Fitting a minibinder to a helical face of a DUF86 protein

A surface that mixes hydrocarbon with polar groups poses a double problem: a binder must cover the greasy patches while replacing the hydrogen bonds of the water it displaces. The helical face of a DUF86 domain-containing protein from a Planctomycetota bacterium was such a site, and the binder was an 80-residue miniprotein. All structures and binding effects described here were predicted by computation, not measured in a laboratory.

Target: MRSNCSVVASMSSASMESVIPDGARSTRRLRFQSMSRHERQAILEDSLQQIDDLLEKAASISLEQFLNDRNSQAIFERRLEILGEAMRRLERRDPECFARIPGARESIGLRNVISHGYDGIDHRILYSIVRNALPTTRSAILQELGRSTERG

Starting binder: MSPAERTSNRMLLILKRWVRPQVRAIGRAAVFVEDENGRLQYTPAMQRFGRRVANQLSPEHRRSFLAFLDELLEEARRAQ

In silico complex, binder last:
């Protein structure tokens, strides 16, 4: 198989329309929607940070080096655990957004394995998830954030 | 099966499920091409991706992952 996962990694960034209603029949409902949007954005920004840190670290270390470096393994485990927790919060707060992110469910499952599979964590698979699967999730999160793709 | 093997196999399933949207998804021409007989094959790019993942896995998991990719190709052929 070739890097047509680069097709996934290069998923087109569709413009996200961010609309906040100007007029309101219910101020409480509008504040709830605005708060939910801010919570969603915060969760997505936190998730993106974990992914970016993971990808940067993975790019600096080979599989062989990773398998022999407990500190790097611990960094991957902790950041993936934080990511899965963030995706769990996203599922609760904005299930429609959650459903649009490939890998979001899987990140929760991975977090559960890391939390409970202490002695059985397969670091080859962990490395492969970060190097080969996580970029698709990153692209989807960027797409949901819309405006943050312009941060440079 | 030991607890460690059970955990490792669950992690392999997680990897497969995380990869699946990339294989099934967008731009069928970016993932599949037709050979001279009209049968779907993976593009060279998808073949490189599969080899990259497989080379990071243990020999047992490599075989299982490659079988998974073969299953996805057959699924696509049936939908053709």
């Amino acid at each position: 198989m070739r890097s047509n996962c680069s097709v996934v990694a290069s998923m087109s960034s569709a413009s996200m329309e961010s609309v906040i209603p100007d007029g309101a029949r219910s101020t409480r409902r509008l504040r709830f929607q605005s708060m939910s949007r801010h919570e969603r954005q915060a969760i997505l920004e936190d998730s993106l940070q974990q992914i970016d840190d993971l990808l940067e670290k993975a790019a600096s270390i080979s599989l062989e080096q990773f398998l022999n470096d407990r500190n790097s393994q611990a960094i991957f485990e902790r950041r993936l655990e934080i990511l899965g927790e963030a995706m769990r919060r996203l599922e609760r707060r904005d299930p429609e957004c959650f459903a649009r992110i490939p890998g979001a469910r899987e990140s929760i499952g991975l977090r559960n394995v890391i939390s409970h599979g202490y002695d059985g964590i397969d670091h080859r698979i962990l490395y492969s998830i970060v190097r080969n699967a996580l970029p698709t999730t990153r692209s989807a999160i960027l797409q949901e954030l819309g405006r943050s793709t312009e941060r440079g | 099966m030991s607890p460690a093997e059970r955990t490792s196999n669950r992690m392999l399933l997680i990897l497969k499920r995380w990869v699946r949207p990339q294989v099934r998804a967008i731009g069928r021409a970016a993932v599949f091409v037709e050979d001279e007989n009209g049968r779907l094959q993976y593009t060279p790019a998808m073949q490189r991706f599969g080899r990259r993942v497989a080379n990071q896995l243990s020999p047992e998991h490599r075989r299982s992952f490659l079988a998974f990719l073969d299953e996805l190709l057959e699924e696509a052929r049936r939908a053709q």

The binder's first helix laid M11, I14, L15 and W18 across nonpolar target residues, including L110, V113, I125 and I129. Its second helix brought F49, R52, V53 and Q56 to the target's N132. Each mutant was made from, and compared with, the best design so far, called the template. Edited positions always belong to the binder.

The first mutant carried Y to F at position 42 and Q to R at position 47. Predicted binding was essentially unaffected. Neither position, in a strand and the second helix respectively, touched the target steadily before or after, so the lost hydroxyl and added charge had no evident partner. The starting design remained the template.

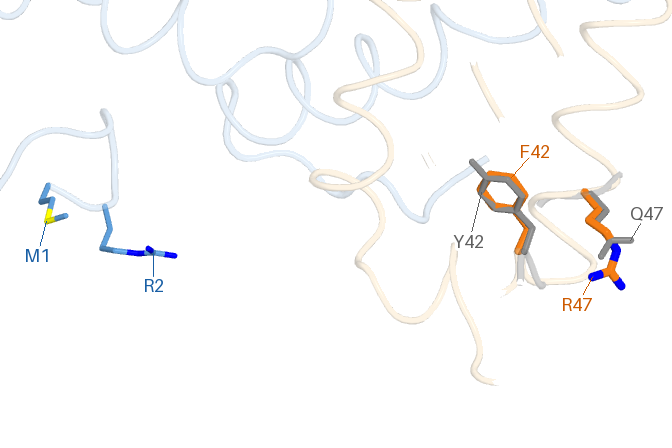
Y to F at 42 and Q to R at 47 with target M1 and R2; in the close-ups, old side chains are gray, new ones orange and target residues blue. Throughout, dashed lines are the polar contacts of just the one model drawn; the text goes by what most predictions agree on, which may be fewer bonds.

Given M to I at position 46 and R to Q at position 48, the mutant was expected to roughly equal the template. Both second-helix positions stayed clear of the target. Elsewhere, binder V19 met target A133 while binder L57 left target I125. The edits were not kept.

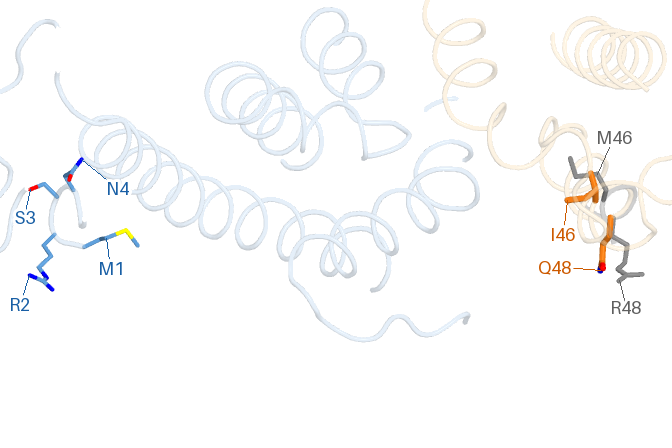
M to I at 46 and R to Q at 48, with target residues M1 to N4.

With R to Q at position 10, W to H at 18 and Q to Y at 47, predicted affinity was far lower. No reliable pose emerged, and the mutant was dropped. Binder R10 had touched target V113, while W18 had lain among target G103, E106, S107, I129, A133 and L134 and hydrogen-bonded to T137. A smaller, more polar imidazole probably could not fill the indole's place, although that edit was not isolated.

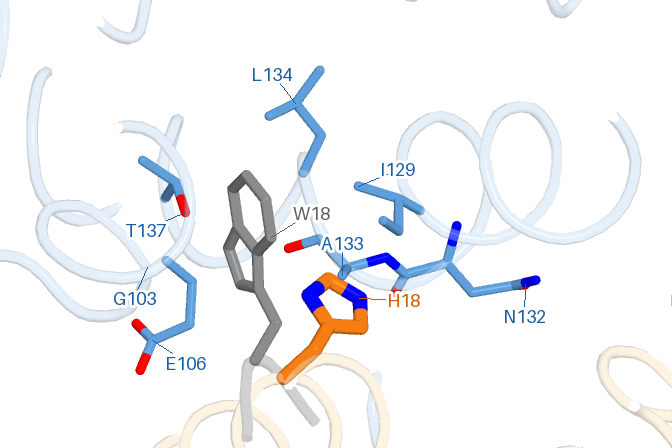
W to H at 18 on the template's pose, with target residues including E106, I129, L134 and T137.

S to V at position 8, R to D at 10 and P to D at 44 were examined together. Modelled binding was greatly diminished, and the set was discarded. The binder could not be placed with confidence. Valine lacked the hydroxyl with which S8 could hydrogen-bond to target D122, and aspartate is a poor helix former with little reach toward target V113. Either might have mattered; P44 had made no steady contact.

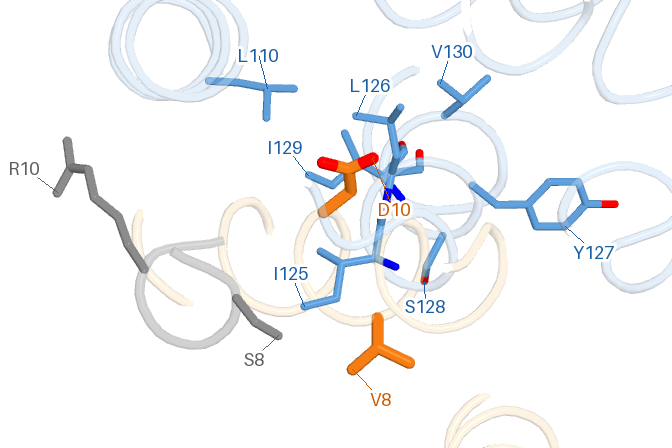
S to V at 8 and R to D at 10 on the template's pose, with target residues including L110, I125 and I129.

Given I to V at position 26 and R to M at 52, the mutant was expected to match the template, which stayed in place. Position 26 lay off the interface. Methionine only grazed target N132, to which arginine had hydrogen-bonded, suggesting that this bond was dispensable.

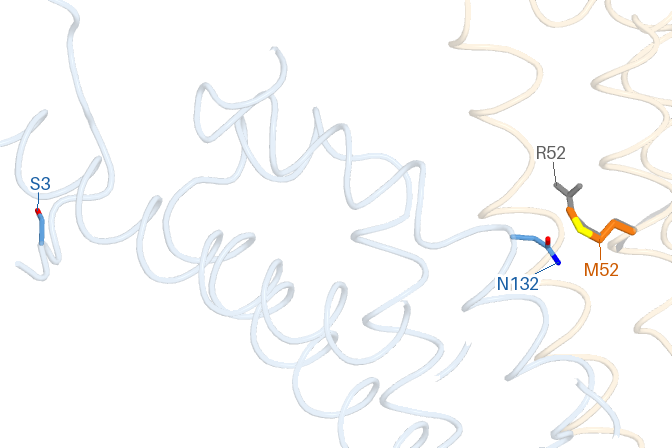
R to M at 52, with target S3 and N132.

For R to K at position 48, L to A at 57 and L to V at 69, predicted affinity was lower, and the edits were dropped. Only the loop residue L57 had touched the target, at I125; alanine merely brushed R124. Binder V19 gained target A133, but binder P21 and Q22 lost their packing on target P102 and T136. Shorter side chains may have unsettled the binder's own fold.

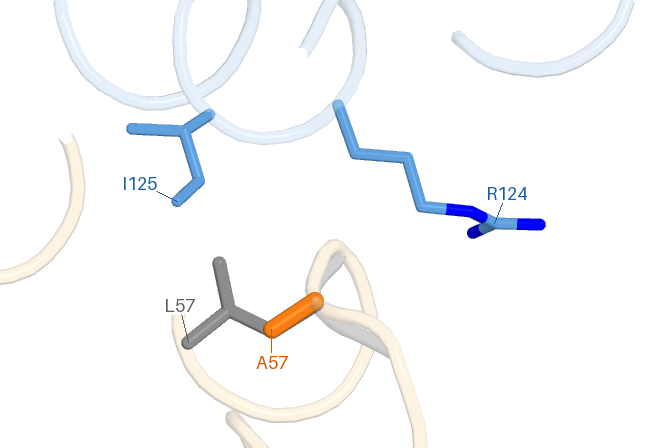
L to A at 57, with target R124 and I125.

The next mutant combined M to Q at position 11, Q to R at 47 and R to Q at 52. Computed binding was little changed, and the template stood. Q11 kept most of methionine's packing, lost target L126 and hydrogen-bonded to the backbone of target G120 and D122, perhaps offsetting weakened packing by binder R10, L15 and L57. Q52 still bonded to target N132, and position 47 remained idle.

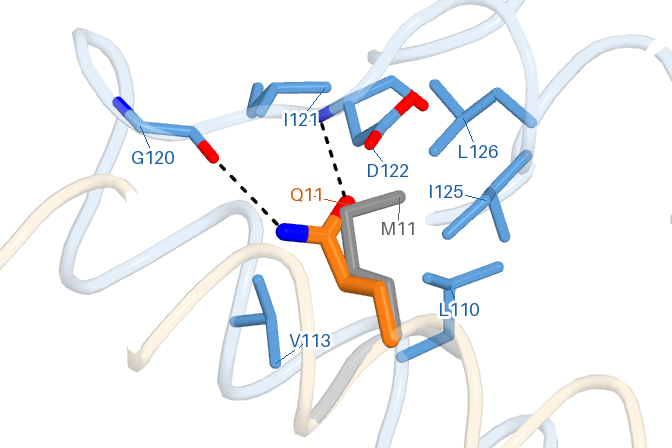
M to Q at 11, with target residues including V113, G120, D122 and L126.

Given F to Y at position 49 and V to I at 53, the mutant was expected to surpass the template. Both second-helix residues still packed against target N132, and tyrosine added a hydrogen bond to its backbone. A satisfied hydroxyl and a slightly larger aliphatic neighbor plausibly improved the fit together, even though binder L15 left target S128 and binder Q22 lost its bond to target T136. This mutant became the template.

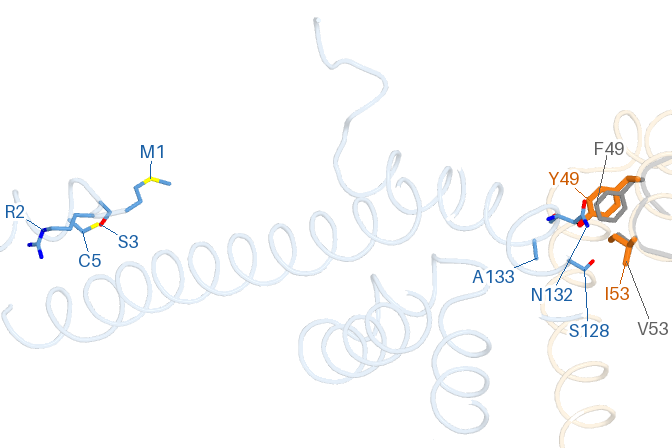
F to Y at 49 and V to I at 53, with target residues including S128, N132 and A133.

With M to K at position 11, R to I at 17 and Q to T at 56, predicted affinity fell steeply. There was no dependable pose, and nothing was kept. Lysine would have brought a charge among target V113, I121, I125 and L126, where neutral glutamine had been tolerated. Threonine may have been too short to copy Q56's hydrogen bonds to target S128 and N132. Binder R17, which had rested on target E106, further clouded the cause.

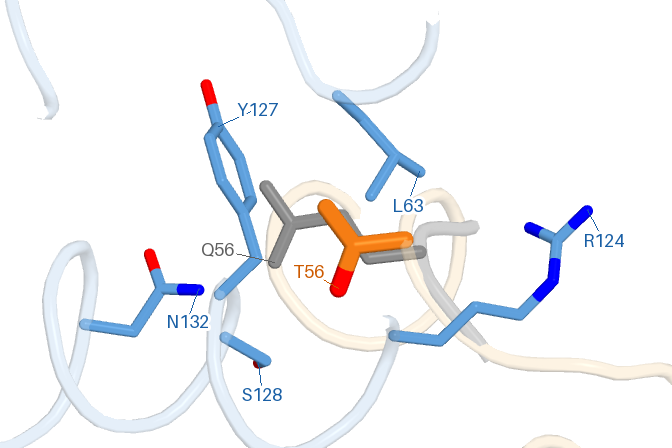
Q to T at 56 on the template's pose, with target L63, R124, Y127, S128 and N132.

L to E at position 15 was examined with L to Y at 57. Modelled binding was greatly diminished, and the pair was rejected. Again no convincing complex formed. Binder L15 had covered target I125 and I129, where a carboxylate would probably lose water without finding a partner. The bulkier tyrosine, replacing a leucine that skimmed target R124 and I125, might also have interfered.

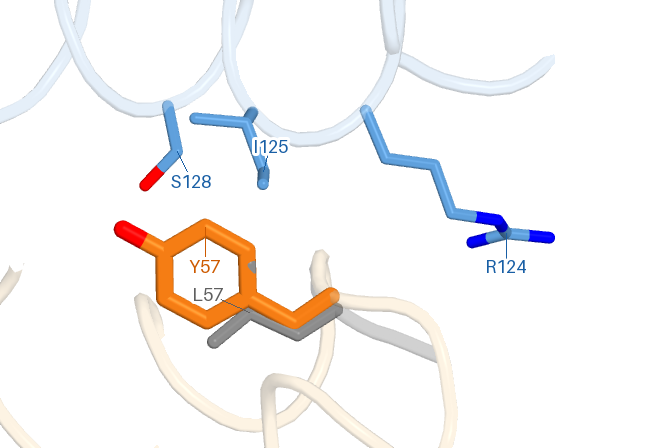
L to Y at 57 on the template's pose, with target R124, I125 and S128.

Given Q to W at position 56 and L to D at 57, the mutant was expected to fall far short of the template, and it was set aside. Binder Q56 had packed on target L63, Y127 and S128 and hydrogen-bonded to R124, S128 and N132. Neither replacement held a contact, the pose shifted, and binder Y49 and R52 let go of target N132. An oversized ring or a charged loop could have dislodged the second helix.

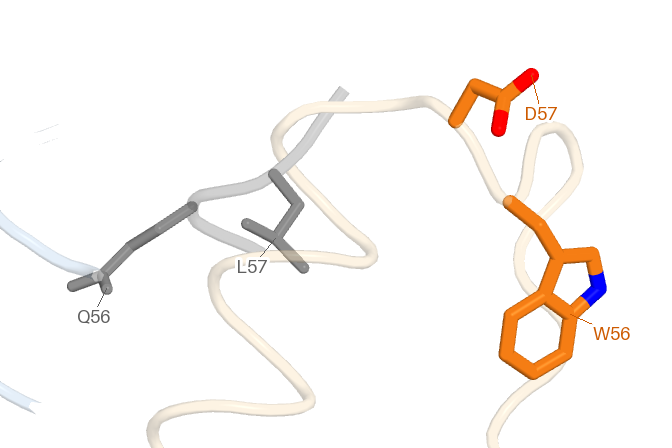
Q to W at 56 and L to D at 57, with the old binder overlaid on the new pose.

For R to G at position 17, P to A at 21 and Q to I at 22, predicted affinity was higher, and this mutant became the template. Glycine nearly abandoned target E106. Alanine kept proline's contact with target P102, which binder A25 now also reached, and isoleucine packed on target A133 as well as T136. Removing proline may have let the first helix settle closer, but the edits shared the credit.

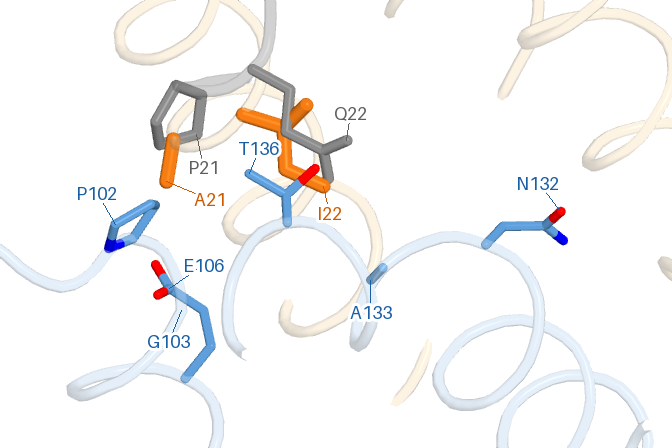
P to A at 21 and Q to I at 22, with target residues including P102, A133 and T136.

L to I at position 12 was examined with I to V at 53. Predicted binding was about the same, and neither was retained. Binder I12 and L57 now packed on target I125, while valine still met target N132. The extra carbon at 53 thus seemed unnecessary in this setting.

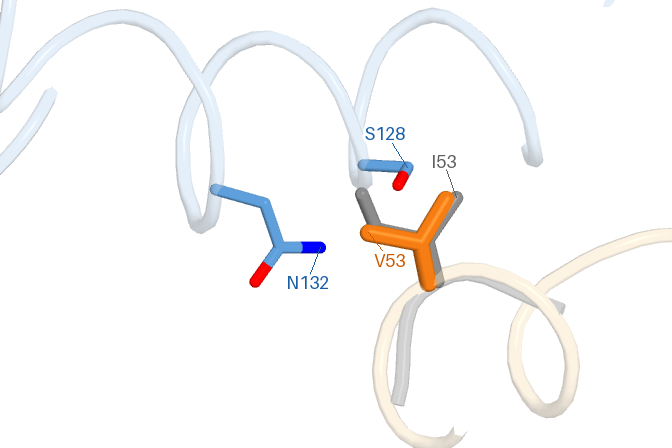
I to V at 53, with target S128 and N132.

Given I to Q at position 22 and Y to F at 49, the mutant was expected to equal the template, which was kept. Phenylalanine still packed on target N132 but lost the backbone hydrogen bond. Glutamine bonded to that backbone and to target T136, so one polar group may have substituted for the other.

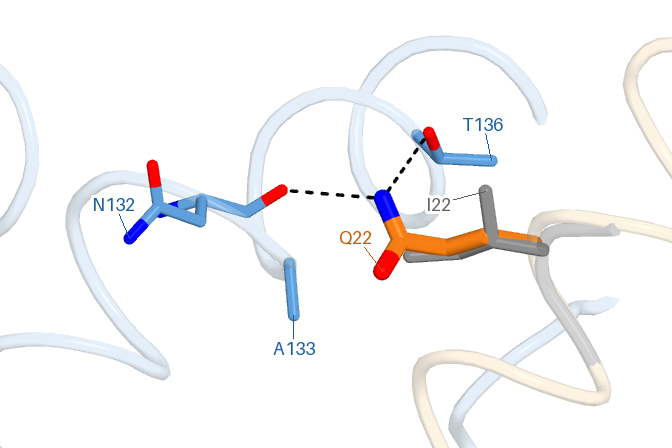
I to Q at 22, with target N132, A133 and T136.

With R to I at position 52 and L to E at 57, predicted affinity was far lower, and the pair was dropped. Isoleucine traded the bond to target N132 for packing on L63, R124 and S128, while glutamate made no steady contact. Binder I53 left target N132, and binder R48 approached the like-charged target R131. Since methionine had been tolerated at 52, branching there or charge at 57 seemed likelier causes than the missing bond.

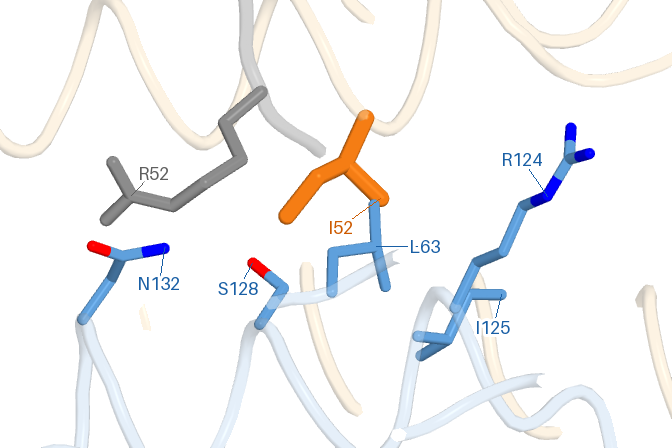
R to I at 52, with the old binder overlaid on the new pose and target residues including L63, S128 and N132.

R to E at position 10 and L to M at 12 were examined next. Computed binding was largely unaffected, and the template was unchanged. Glutamate packed on target V113 as arginine had, suggesting that the side chain's hydrocarbon stem mattered more than its charge. Binder M12 and L57 made firmer contact with target I125, to no clear benefit.

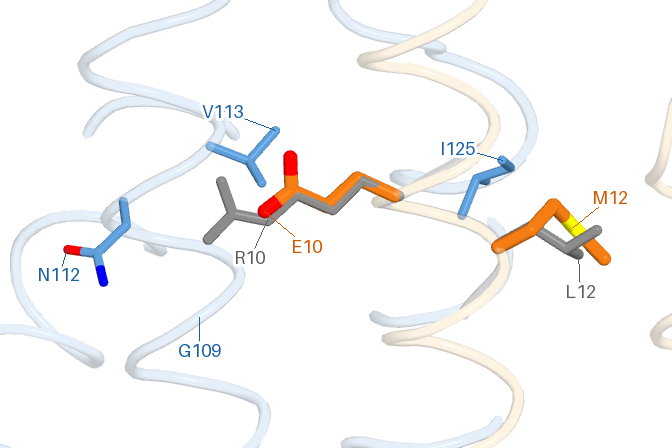
R to E at 10 and L to M at 12, with target G109, N112, V113 and I125.

Given A to Q at position 4, L to I at 15 and H to R at 61, the mutant was expected to match the template and did not replace it. Q4 reached target D119 and G120, while R61 only brushed target D122, on which binder S8 no longer packed. I15 preserved a nonpolar cover over target I125 and I129 and added S128.

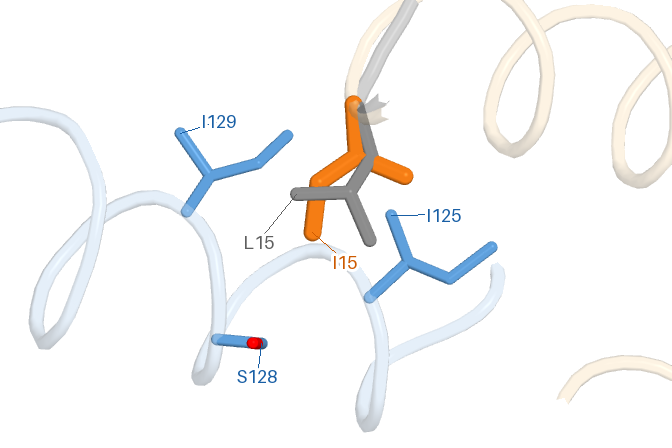
L to I at 15, with target I125, S128 and I129.

For I to V at position 26 and Q to D at 56, predicted affinity was similar, and the edits were not adopted. Position 26 remained out of contact. Aspartate lost target Y127 but kept the packing on L63 and the hydrogen bonds to R124, S128 and N132, which probably explained the tolerance.

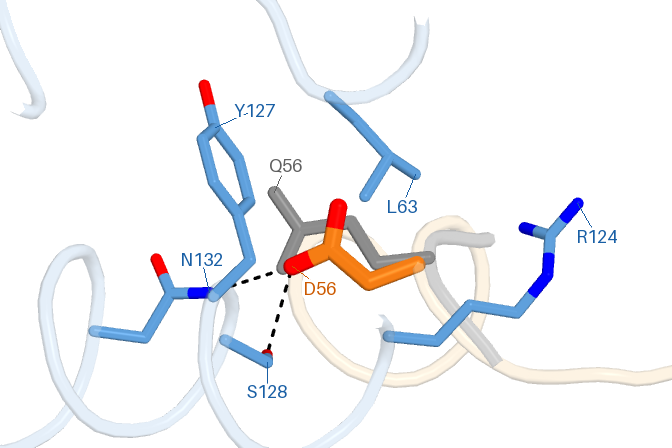
Q to D at 56, with target L63, R124, Y127, S128 and N132.

The best design therefore differed from the start by G17, A21, I22, Y49 and I53. It was predicted to bind far better, with a confidently modelled interface.

Final binder: MSPAERTSNRMLLILKGWVRAIVRAIGRAAVFVEDENGRLQYTPAMQRYGRRIANQLSPEHRRSFLAFLDELLEEARRAQ

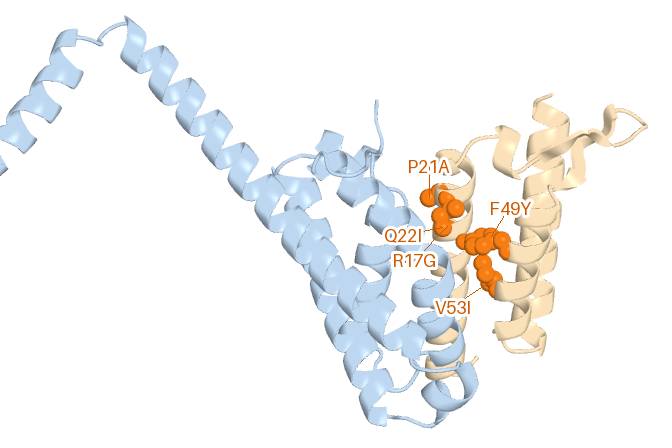
The final complex, with the target pale blue, the binder pale orange and the changed side chains as orange spheres.

The predictions favored a first helix with tryptophan at 18 between target E106 and L134, aliphatic residues at 14 and 15, methionine or glutamine at 11, and serine at 8 facing target D122. Small residues at 17 and 21 with isoleucine at 22 did well as a set. Around target N132, they favored an aromatic ring at 49, valine or isoleucine at 53, and glutamine or aspartate at 56, while 52 accepted arginine, glutamine or methionine. Mutants that shrank W18, charged positions 11 or 15, put tryptophan or threonine at 56, or replaced L57 all fared worse. Those edits always came with others, so they marked risks to avoid rather than established causes.